# Fitting a helical minibinder to a Microviridae nonstructural protein

The site on this nonstructural protein from Microviridae sp. posed a mixed chemical problem. Its strands presented aliphatic and aromatic side chains close to acidic groups, so a binder had to cover nonpolar surface without leaving buried charges unpaired.

Target sequence: MKQEENYKIMFSLYDNVSELYEAPFVDINKGTALRRIQDLMQSNPTSPYAKFPDNFVLTSVGLWNDKTGYIFCDKAEPVMELNQIAQKE

Starting binder, 67 residues: SRKFDMGLPPDAKVVAFERLVEEDDAEGQPDFADNAVAYEAKHPDDPELREAVFTILSLFKRWLLSQ

Predicted starting complex, target first:
């Protein structure tokens, strides 16, 4: 029961131009990942994420257990395109 | 007040995994994700167990994304 509280979601930004996944990062849920990306884009308007948001897709790539360090990976699944995150208020 | 419910249809891989976890556990209630990983490590040559663990963790990830 409490074991599920130690699992976080691993995310990555897929770049349609390079056709590569960027280094993964961990967030508690989808909402915190979206907030992280929105803040990154707003704080760095000259970054590729802010200038070309339709080139990037936030994807889920696995799980991370912060108590044991266990990594699980499965098929990368799209969560949201960055251009959709940029449009949120 | 959210709880993970696997909601899996009957599947031989899931049933075999649940049986193995129940057989190996003490009277305590196992945390299924950590137990699944530990049981896979104890049974490295069991492809049905490996597939069941992968399925459970994939469904768990999708459940987390829906929260």
């Amino acid at each position: 029961m409490k074991q599920e509280e130690n699992y976080k979601i691993m995310f990555s930004l897929y770049d349609n131009v390079s056709e590569l996944y960027e280094a993964p990062f961990v967030d508690i849920n989808k909402g915190t990942a979206l907030r992280r990306i929105q803040d990154l884009m707003q704080s760095n308007p000259t970054s590729p994420y802010a200038k070309f948001p339709d080139n990037f897709v936030l994807t889920s790539v696995g799980l991370w257990n912060d108590k044991t360090g266990y990594i699980f990976c499965d098929k990368a699944e799209p969560v949201m395109e960055l251009n959709q995150i940029a449009q949120k208020e | 007040s959210r709880k993970f419910d696997m909601g899996l249809p009957p599947d031989a891989k899931v049933v075999a995994f649940e049986r193995l976890v129940e057989e190996d556990d003490a009277e305590g209630q196992p945390d299924f994700a950590d137990n699944a990983v530990a049981y896979e490590a104890k049974h490295p040559d069991d492809p049905e167990l490996r597939e069941a663990v992968f399925t459970i963790l994939s469904l768990f990830k999708r459940w987390l994304l829906s929260q």

All structures and binding effects described here were predicted by computation, not measured.

In the starting model, binder helix 2 lay against target Q3, Y7, N65 and Y70. Helix 3 covered target I9, L63 and F72 and paired basic side chains with target D74 and E77. Each step was compared with the parent sequence, the best binder up to that point, and all substitutions were in the binder.

## Step 1: L57W+K61N

L57W+K61N was computed to be unfavorable. In helix 3, L57 had rested on target L63, Y70 and F72, while K61 formed salt bridges with target D74 and E77. The variant had no reliable placement, and either added bulk or lost charge could have been responsible.

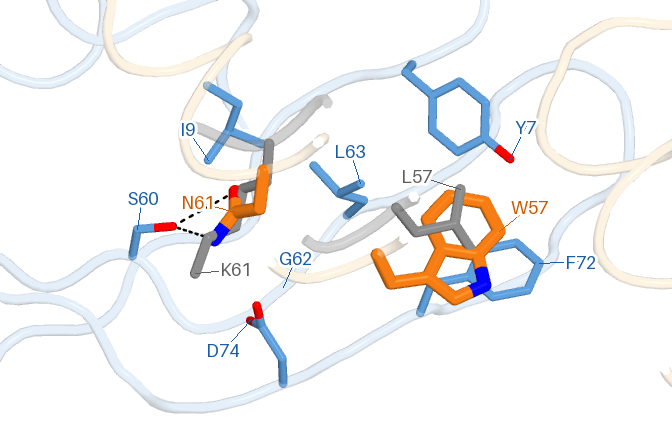
L57W+K61N near target Y7, L63, F72 and D74, with old side chains gray, new ones orange and target residues blue. Dashes in these pictures mark polar contacts in a single prediction; some don't hold up in repeat predictions, and the text doesn't count them.

## Step 2: L65Y

Tyrosine at position 65 was computed to be unfavorable. The leucine, near the end of helix 3, had touched target I9, F11 and S60. No dependable binding geometry emerged for L65Y, suggesting that a large ring with a polar tip fitted this patch poorly.

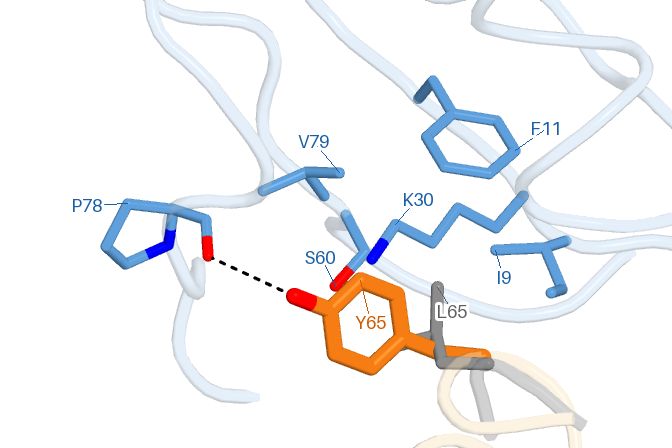
L65Y beside target I9, F11, S60 and V79.

## Step 3: K61A

The computed effect of K61A was unfavorable. Besides its salt bridges, the lysine had hydrogen-bonded to target S60 and lain along target G62 and L63. Alanine offered neither the reach nor the charge, which probably explained why the modelled complex became uncertain.

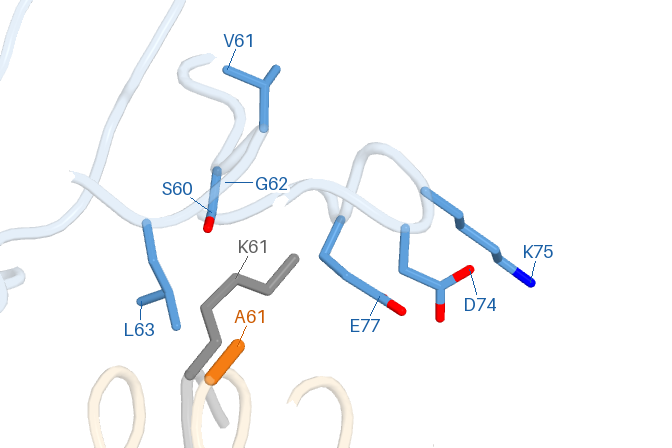
K61A with target S60, L63, D74 and E77.

## Step 4: R62K

R62K was computed to be about neutral and was not kept. Lysine preserved the salt bridge from this helix 3 position to target E77, so either cation appeared adequate. Elsewhere, binder K61 lost its own bridge to that glutamate, and binder L57 left target L63.

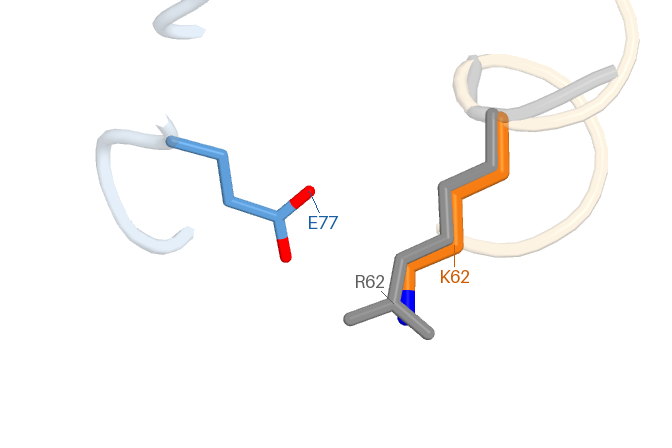
R62K opposite target E77.

## Step 5: F60I

F60I made little computed difference, leaving the parent sequence unchanged. Isoleucine retained the ring's contacts with target E4 and Y7 and also reached target L63, while other contacts were both gained and lost. An aromatic ring seemed dispensable at this helix 3 position.

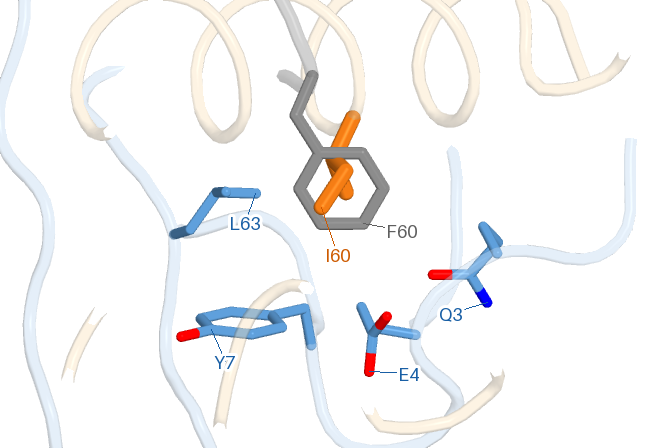
F60I near target E4, Y7 and L63.

## Step 6: L64F

The substitution L64F was computed to be unfavorable. Leucine had made an aliphatic contact with target I9, whereas the phenylalanine variant could not be positioned with confidence. A broad, rigid ring may have been hard to accommodate against the strand.

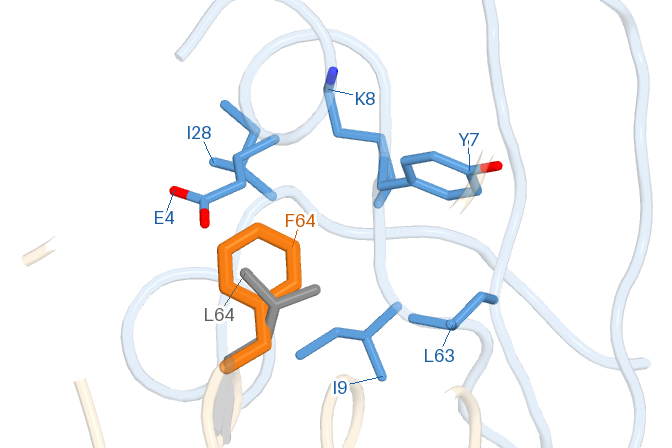
L64F among target Y7, K8, I9 and I28.

## Step 7: V37I+L65V

Together, V37I+L65V were computed to be favorable, and the variant became the parent sequence. In helix 2, the larger I37 still met target Y70. The shorter V65 kept target I9 but exchanged target F11 and S60 for V79.

Binder K61 gained hydrogen bonds to the backbone of target S60 and K75, and binder R62 packed against target E77, although binder L57 lost target L63 and Y70. Helix 3 may have settled into a better position for its polar contacts, but neither substitution could be credited alone.

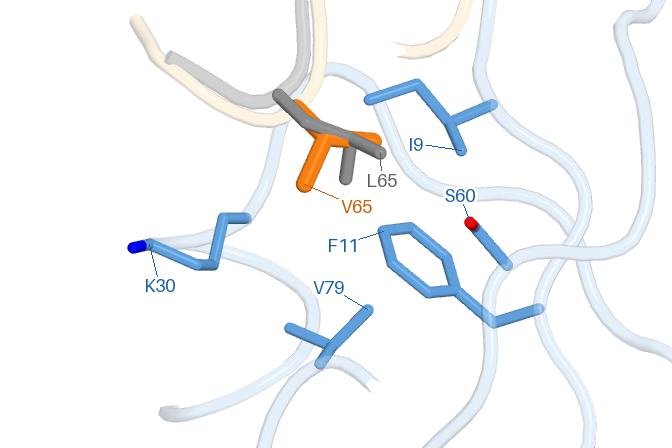
L65V with target I9, F11, S60 and V79.

## Step 8: I37T+L64I

I37T+L64I was computed to be unfavorable. The replaced residues had covered target Y70 and I9, respectively, and their successors' contacts could not be established. Threonine brought a hydroxyl to a nonpolar contact, while isoleucine moved a branch nearer the helix backbone. Either might have disturbed packing.

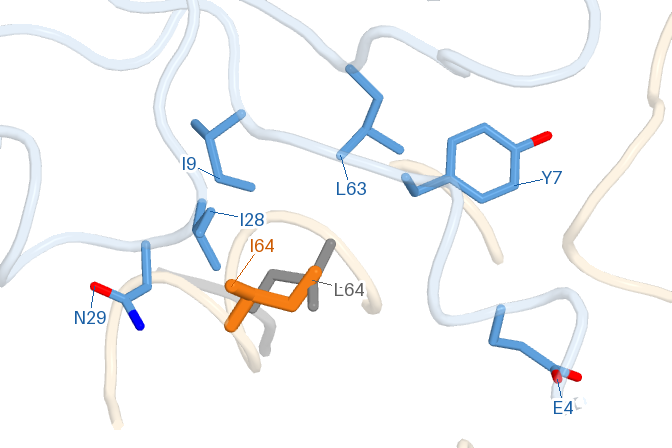
L64I near target Y7, I9 and I28.

## Step 9: K61R

For K61R, the computed outcome was unfavorable, with no well-defined complex. Arginine preserved the charge, so charge alone seemed insufficient. Its wide, flat guanidinium group may not have fitted where lysine's compact ammonium group joined target S60, D74, K75 and E77.

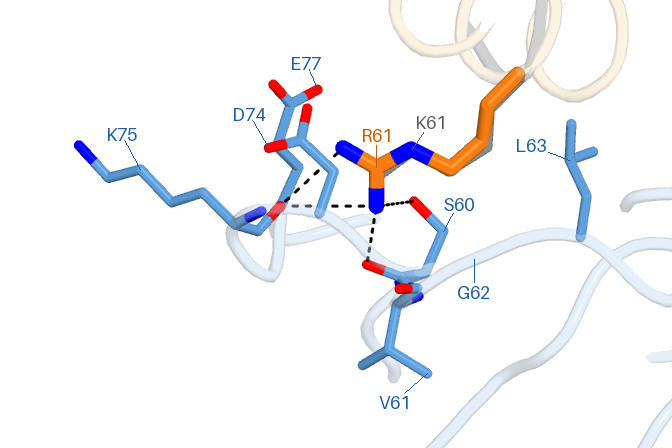
K61R among target S60, D74, K75 and E77.

## Step 10: R62P+L64G

R62P+L64G was computed to be strongly unfavorable. It removed the side chains that had paired with target E77 and covered target I9, and no trustworthy arrangement remained. Helix 3 itself may have suffered, since proline lacks a backbone hydrogen-bond donor and glycine encourages disorder.

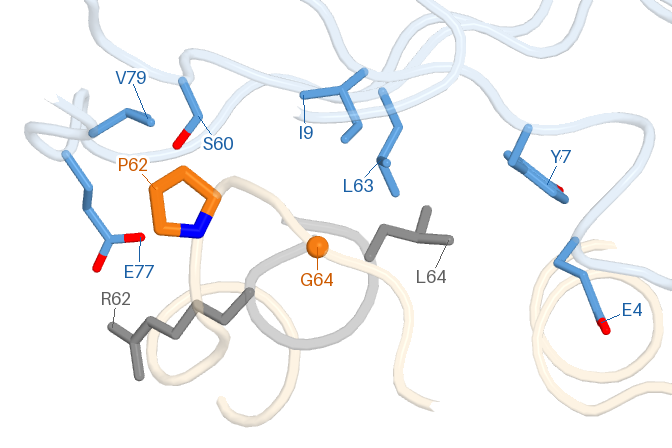
R62P+L64G, overlaid on the parent's pose, near target I9 and E77.

## Step 11: A33V+S58I

The pair A33V+S58I was computed to be roughly neutral and was not carried forward. In helix 2, valine kept alanine's contact with target Y7 but lost the backbone hydrogen bond to target Q3. In helix 3, isoleucine traded serine's hydrogen bond to target D74 for packing against that residue and target F72. The pair's result could have concealed opposing effects.

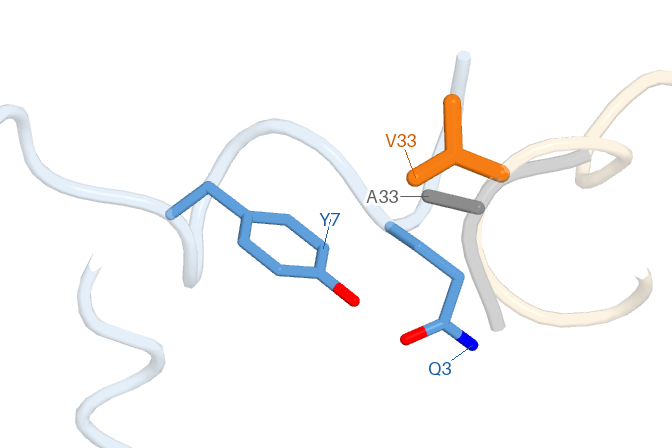
A33V beside target Q3 and Y7.

## Step 12: F32G

Glycine at position 32 was computed to be unfavorable. F32 had leaned on target Q3, whereas G32 only grazed target E4. The cost of F32G may have come from lost packing, a more flexible helix 2, or both.

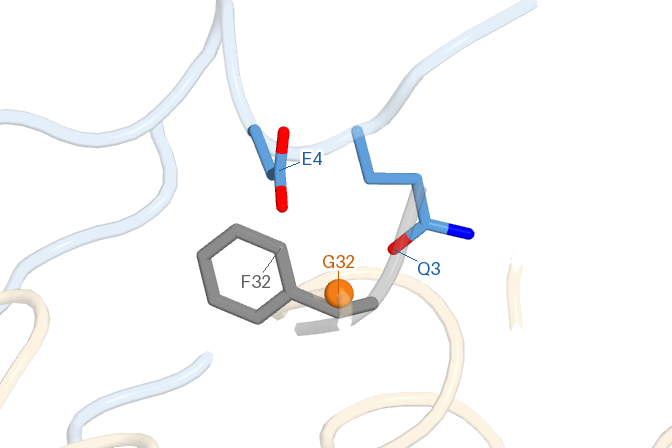
F32G near target Q3 and E4.

## Step 13: L64M

L64M had essentially no computed effect, so leucine stayed. Methionine maintained contact with target I9 and extended to target Y7 and K8, without evident benefit. Its flexible, unbranched chain may have adapted to a space that phenylalanine could not.

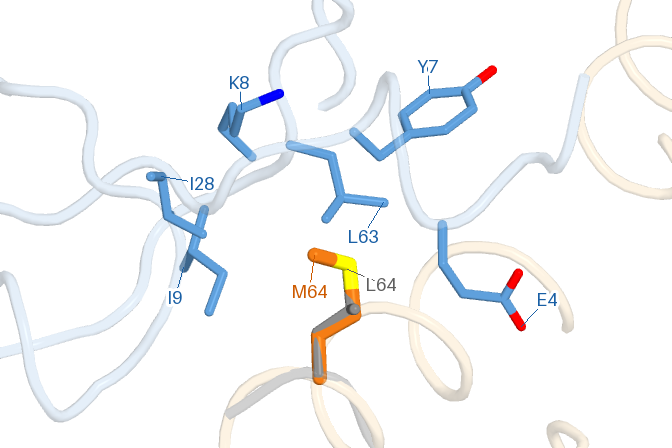
L64M alongside target Y7, K8 and I9.

## Step 14: A33G

A33G was computed to be unfavorable. Without the methyl group, this position scarcely reached target Y7, and its backbone hydrogen bond to target Q3 disappeared. Binder F60 also lost target L63. Nonpolar cover for the tyrosine probably mattered, as might alanine's greater preference for helices.

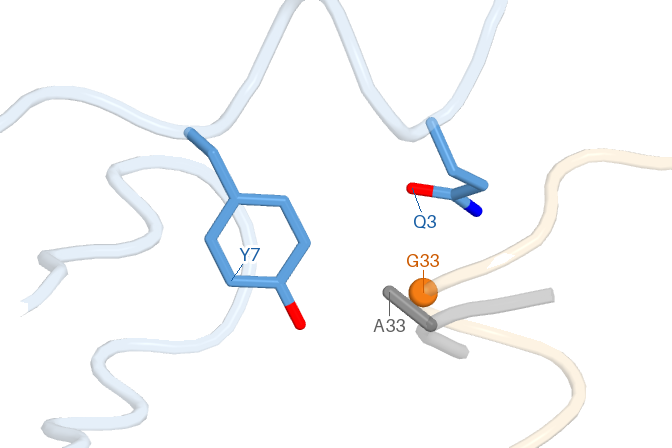
A33G with target Q3 and Y7.

## Step 15: R62Y

The computed result of R62Y was unfavorable. Arginine had packed and formed a salt bridge with target E77, but tyrosine found no consistent partner. Binder K61 also lost a hydrogen bond to target S60 and its bridge to target E77. Given the tolerance for R62K, this pointed to a preference for positive charge.

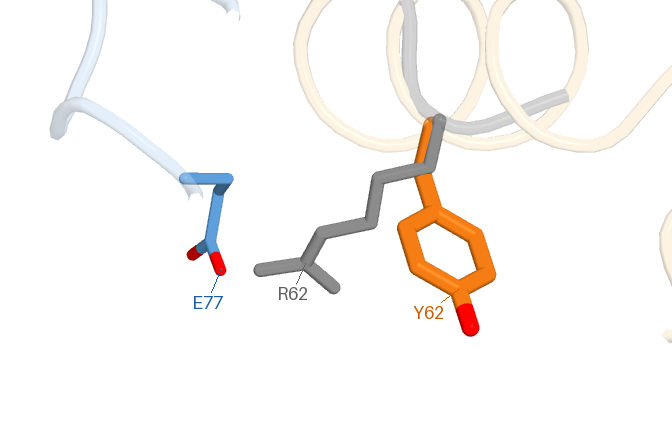
R62Y opposite target E77.

## Step 16: F54V+V65L

F54V+V65L was computed to be unfavorable, and the binder's placement became unclear. In helix 3, F54 had spanned target F72 and D74, while V65 met target I9 and V79. Since leucine at 65 had allowed a defined complex at the start, losing the ring was a plausible cause, though the two effects were not separated.

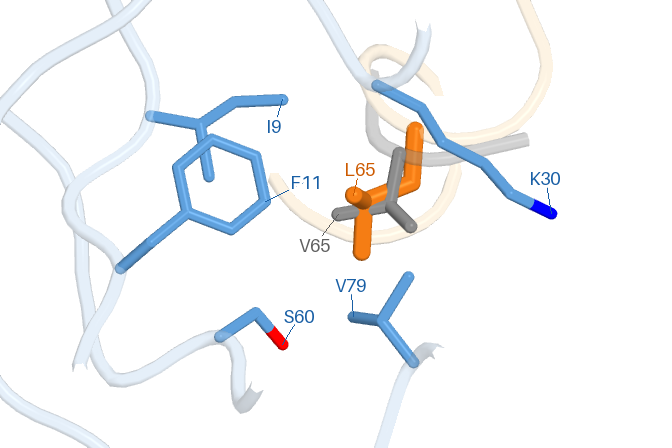
V65L near target I9, F11 and V79.

## Step 17: K61N

On its own, K61N was computed to be unfavorable and yielded no convincing docked structure. Asparagine can form hydrogen bonds, but it is neutral and was probably too short to replace lysine between target S60, D74 and E77. This substitution might therefore have sufficed to explain step 1, leaving L57W unresolved.

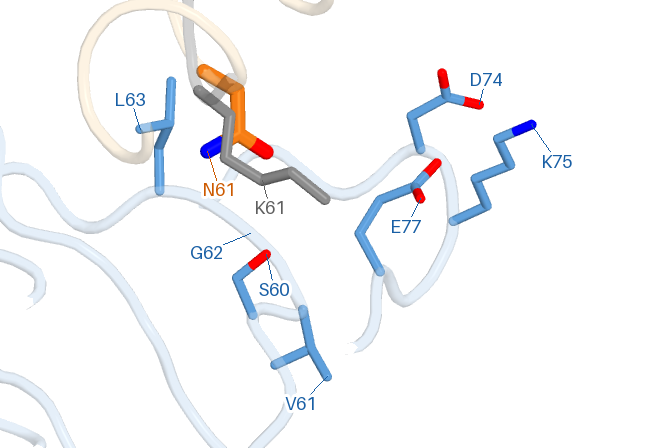
K61N among target S60, D74, K75 and E77.

## Step 18: A33V

A33V alone was computed to be favorable and entered the parent sequence. Valine stayed against target Y7, and binder L57 regained target Y70, although the backbone hydrogen bond to target Q3 was lost. The progression from glycine through alanine to valine suggested that fuller cover of the tyrosine helped. By inference, S58I had offset this benefit in step 11, perhaps by depriving target D74 of a hydrogen bond.

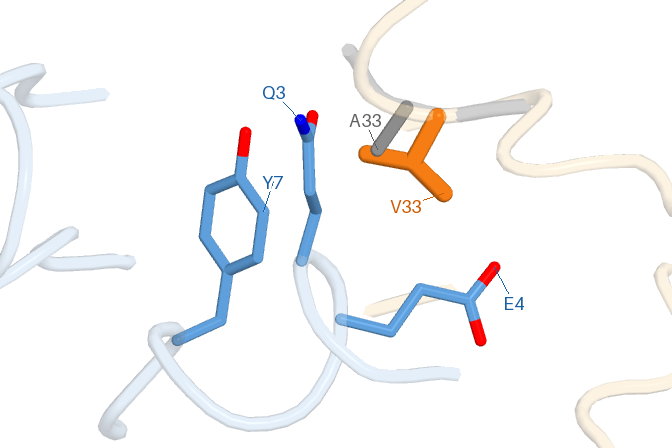
A33V near target Q3, E4 and Y7.

## Step 19: P30A

P30A was computed to be strongly favorable and was retained. Proline in helix 2 had made no lasting contact with the target, whereas alanine rested against target E4 and Y7. Removing the proline ring may have let this part of the helix seat more closely. The gain came despite binder E27 approaching the like-charged target E4.

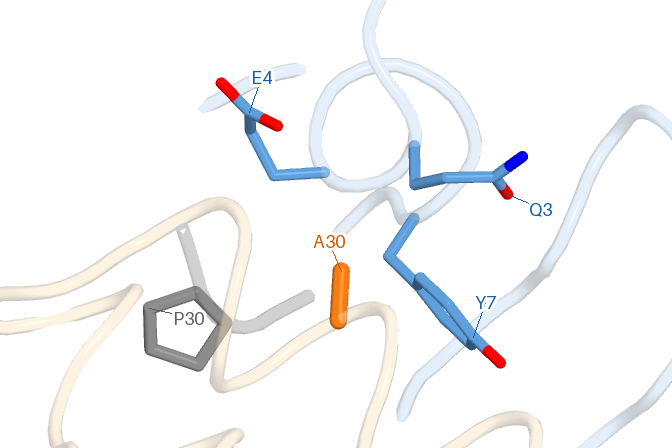
P30A near target Q3, E4 and Y7, with the old binder overlaid on the new pose.

## The resulting design: P30A+A33V+V37I+L65V

The best design overall carried P30A+A33V+V37I+L65V. It was computed to be far more favorable than the starting binder, and its interface was predicted with confidence.

Final sequence: SRKFDMGLPPDAKVVAFERLVEEDDAEGQADFVDNAIAYEAKHPDDPELREAVFTILSLFKRWLVSQ

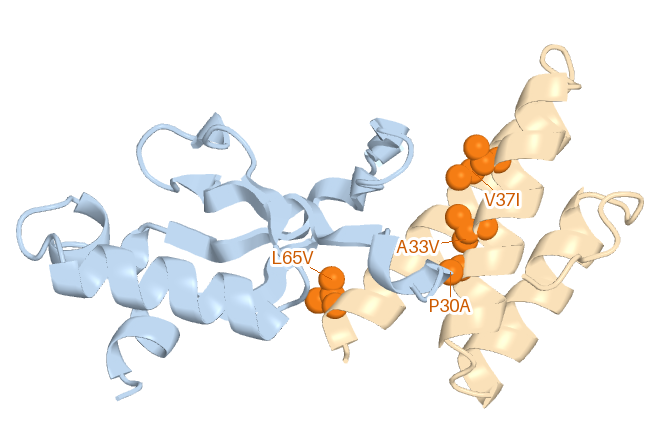
The whole final complex, with the target pale blue, the binder pale orange and the side chains changed from the start as orange spheres.

## What the predictions favored

The clearest preference was for lysine at binder position 61, where it joined target S60, D74, K75 and E77. Alanine, asparagine and arginine were all unfavorable there. Nearby, the predictions favored a cation at 62 for target E77 and, on indirect evidence, serine at 58 for target D74.

Around this polar center, they favored closely fitted nonpolar side chains. Binder A30 and V33 covered target Y7, as did phenylalanine or isoleucine at 60, while the unvaried binder D34 hydrogen-bonded to it. Leucine or methionine at 64 suited target I9. Binder I37 against target Y70 and binder V65 against target I9 and V79 were supported as a pair. Binder F54 and L57 covered target F72, though neither was varied alone.

The predictions argued against aromatic replacements at 62, 64 and 65, glycine at 32 or 33, proline at 30, and proline combined with glycine in helix 3. Overall, they favored intact helices that held binder K61 among its polar partners and laid modestly sized hydrophobic groups on the neighboring strands.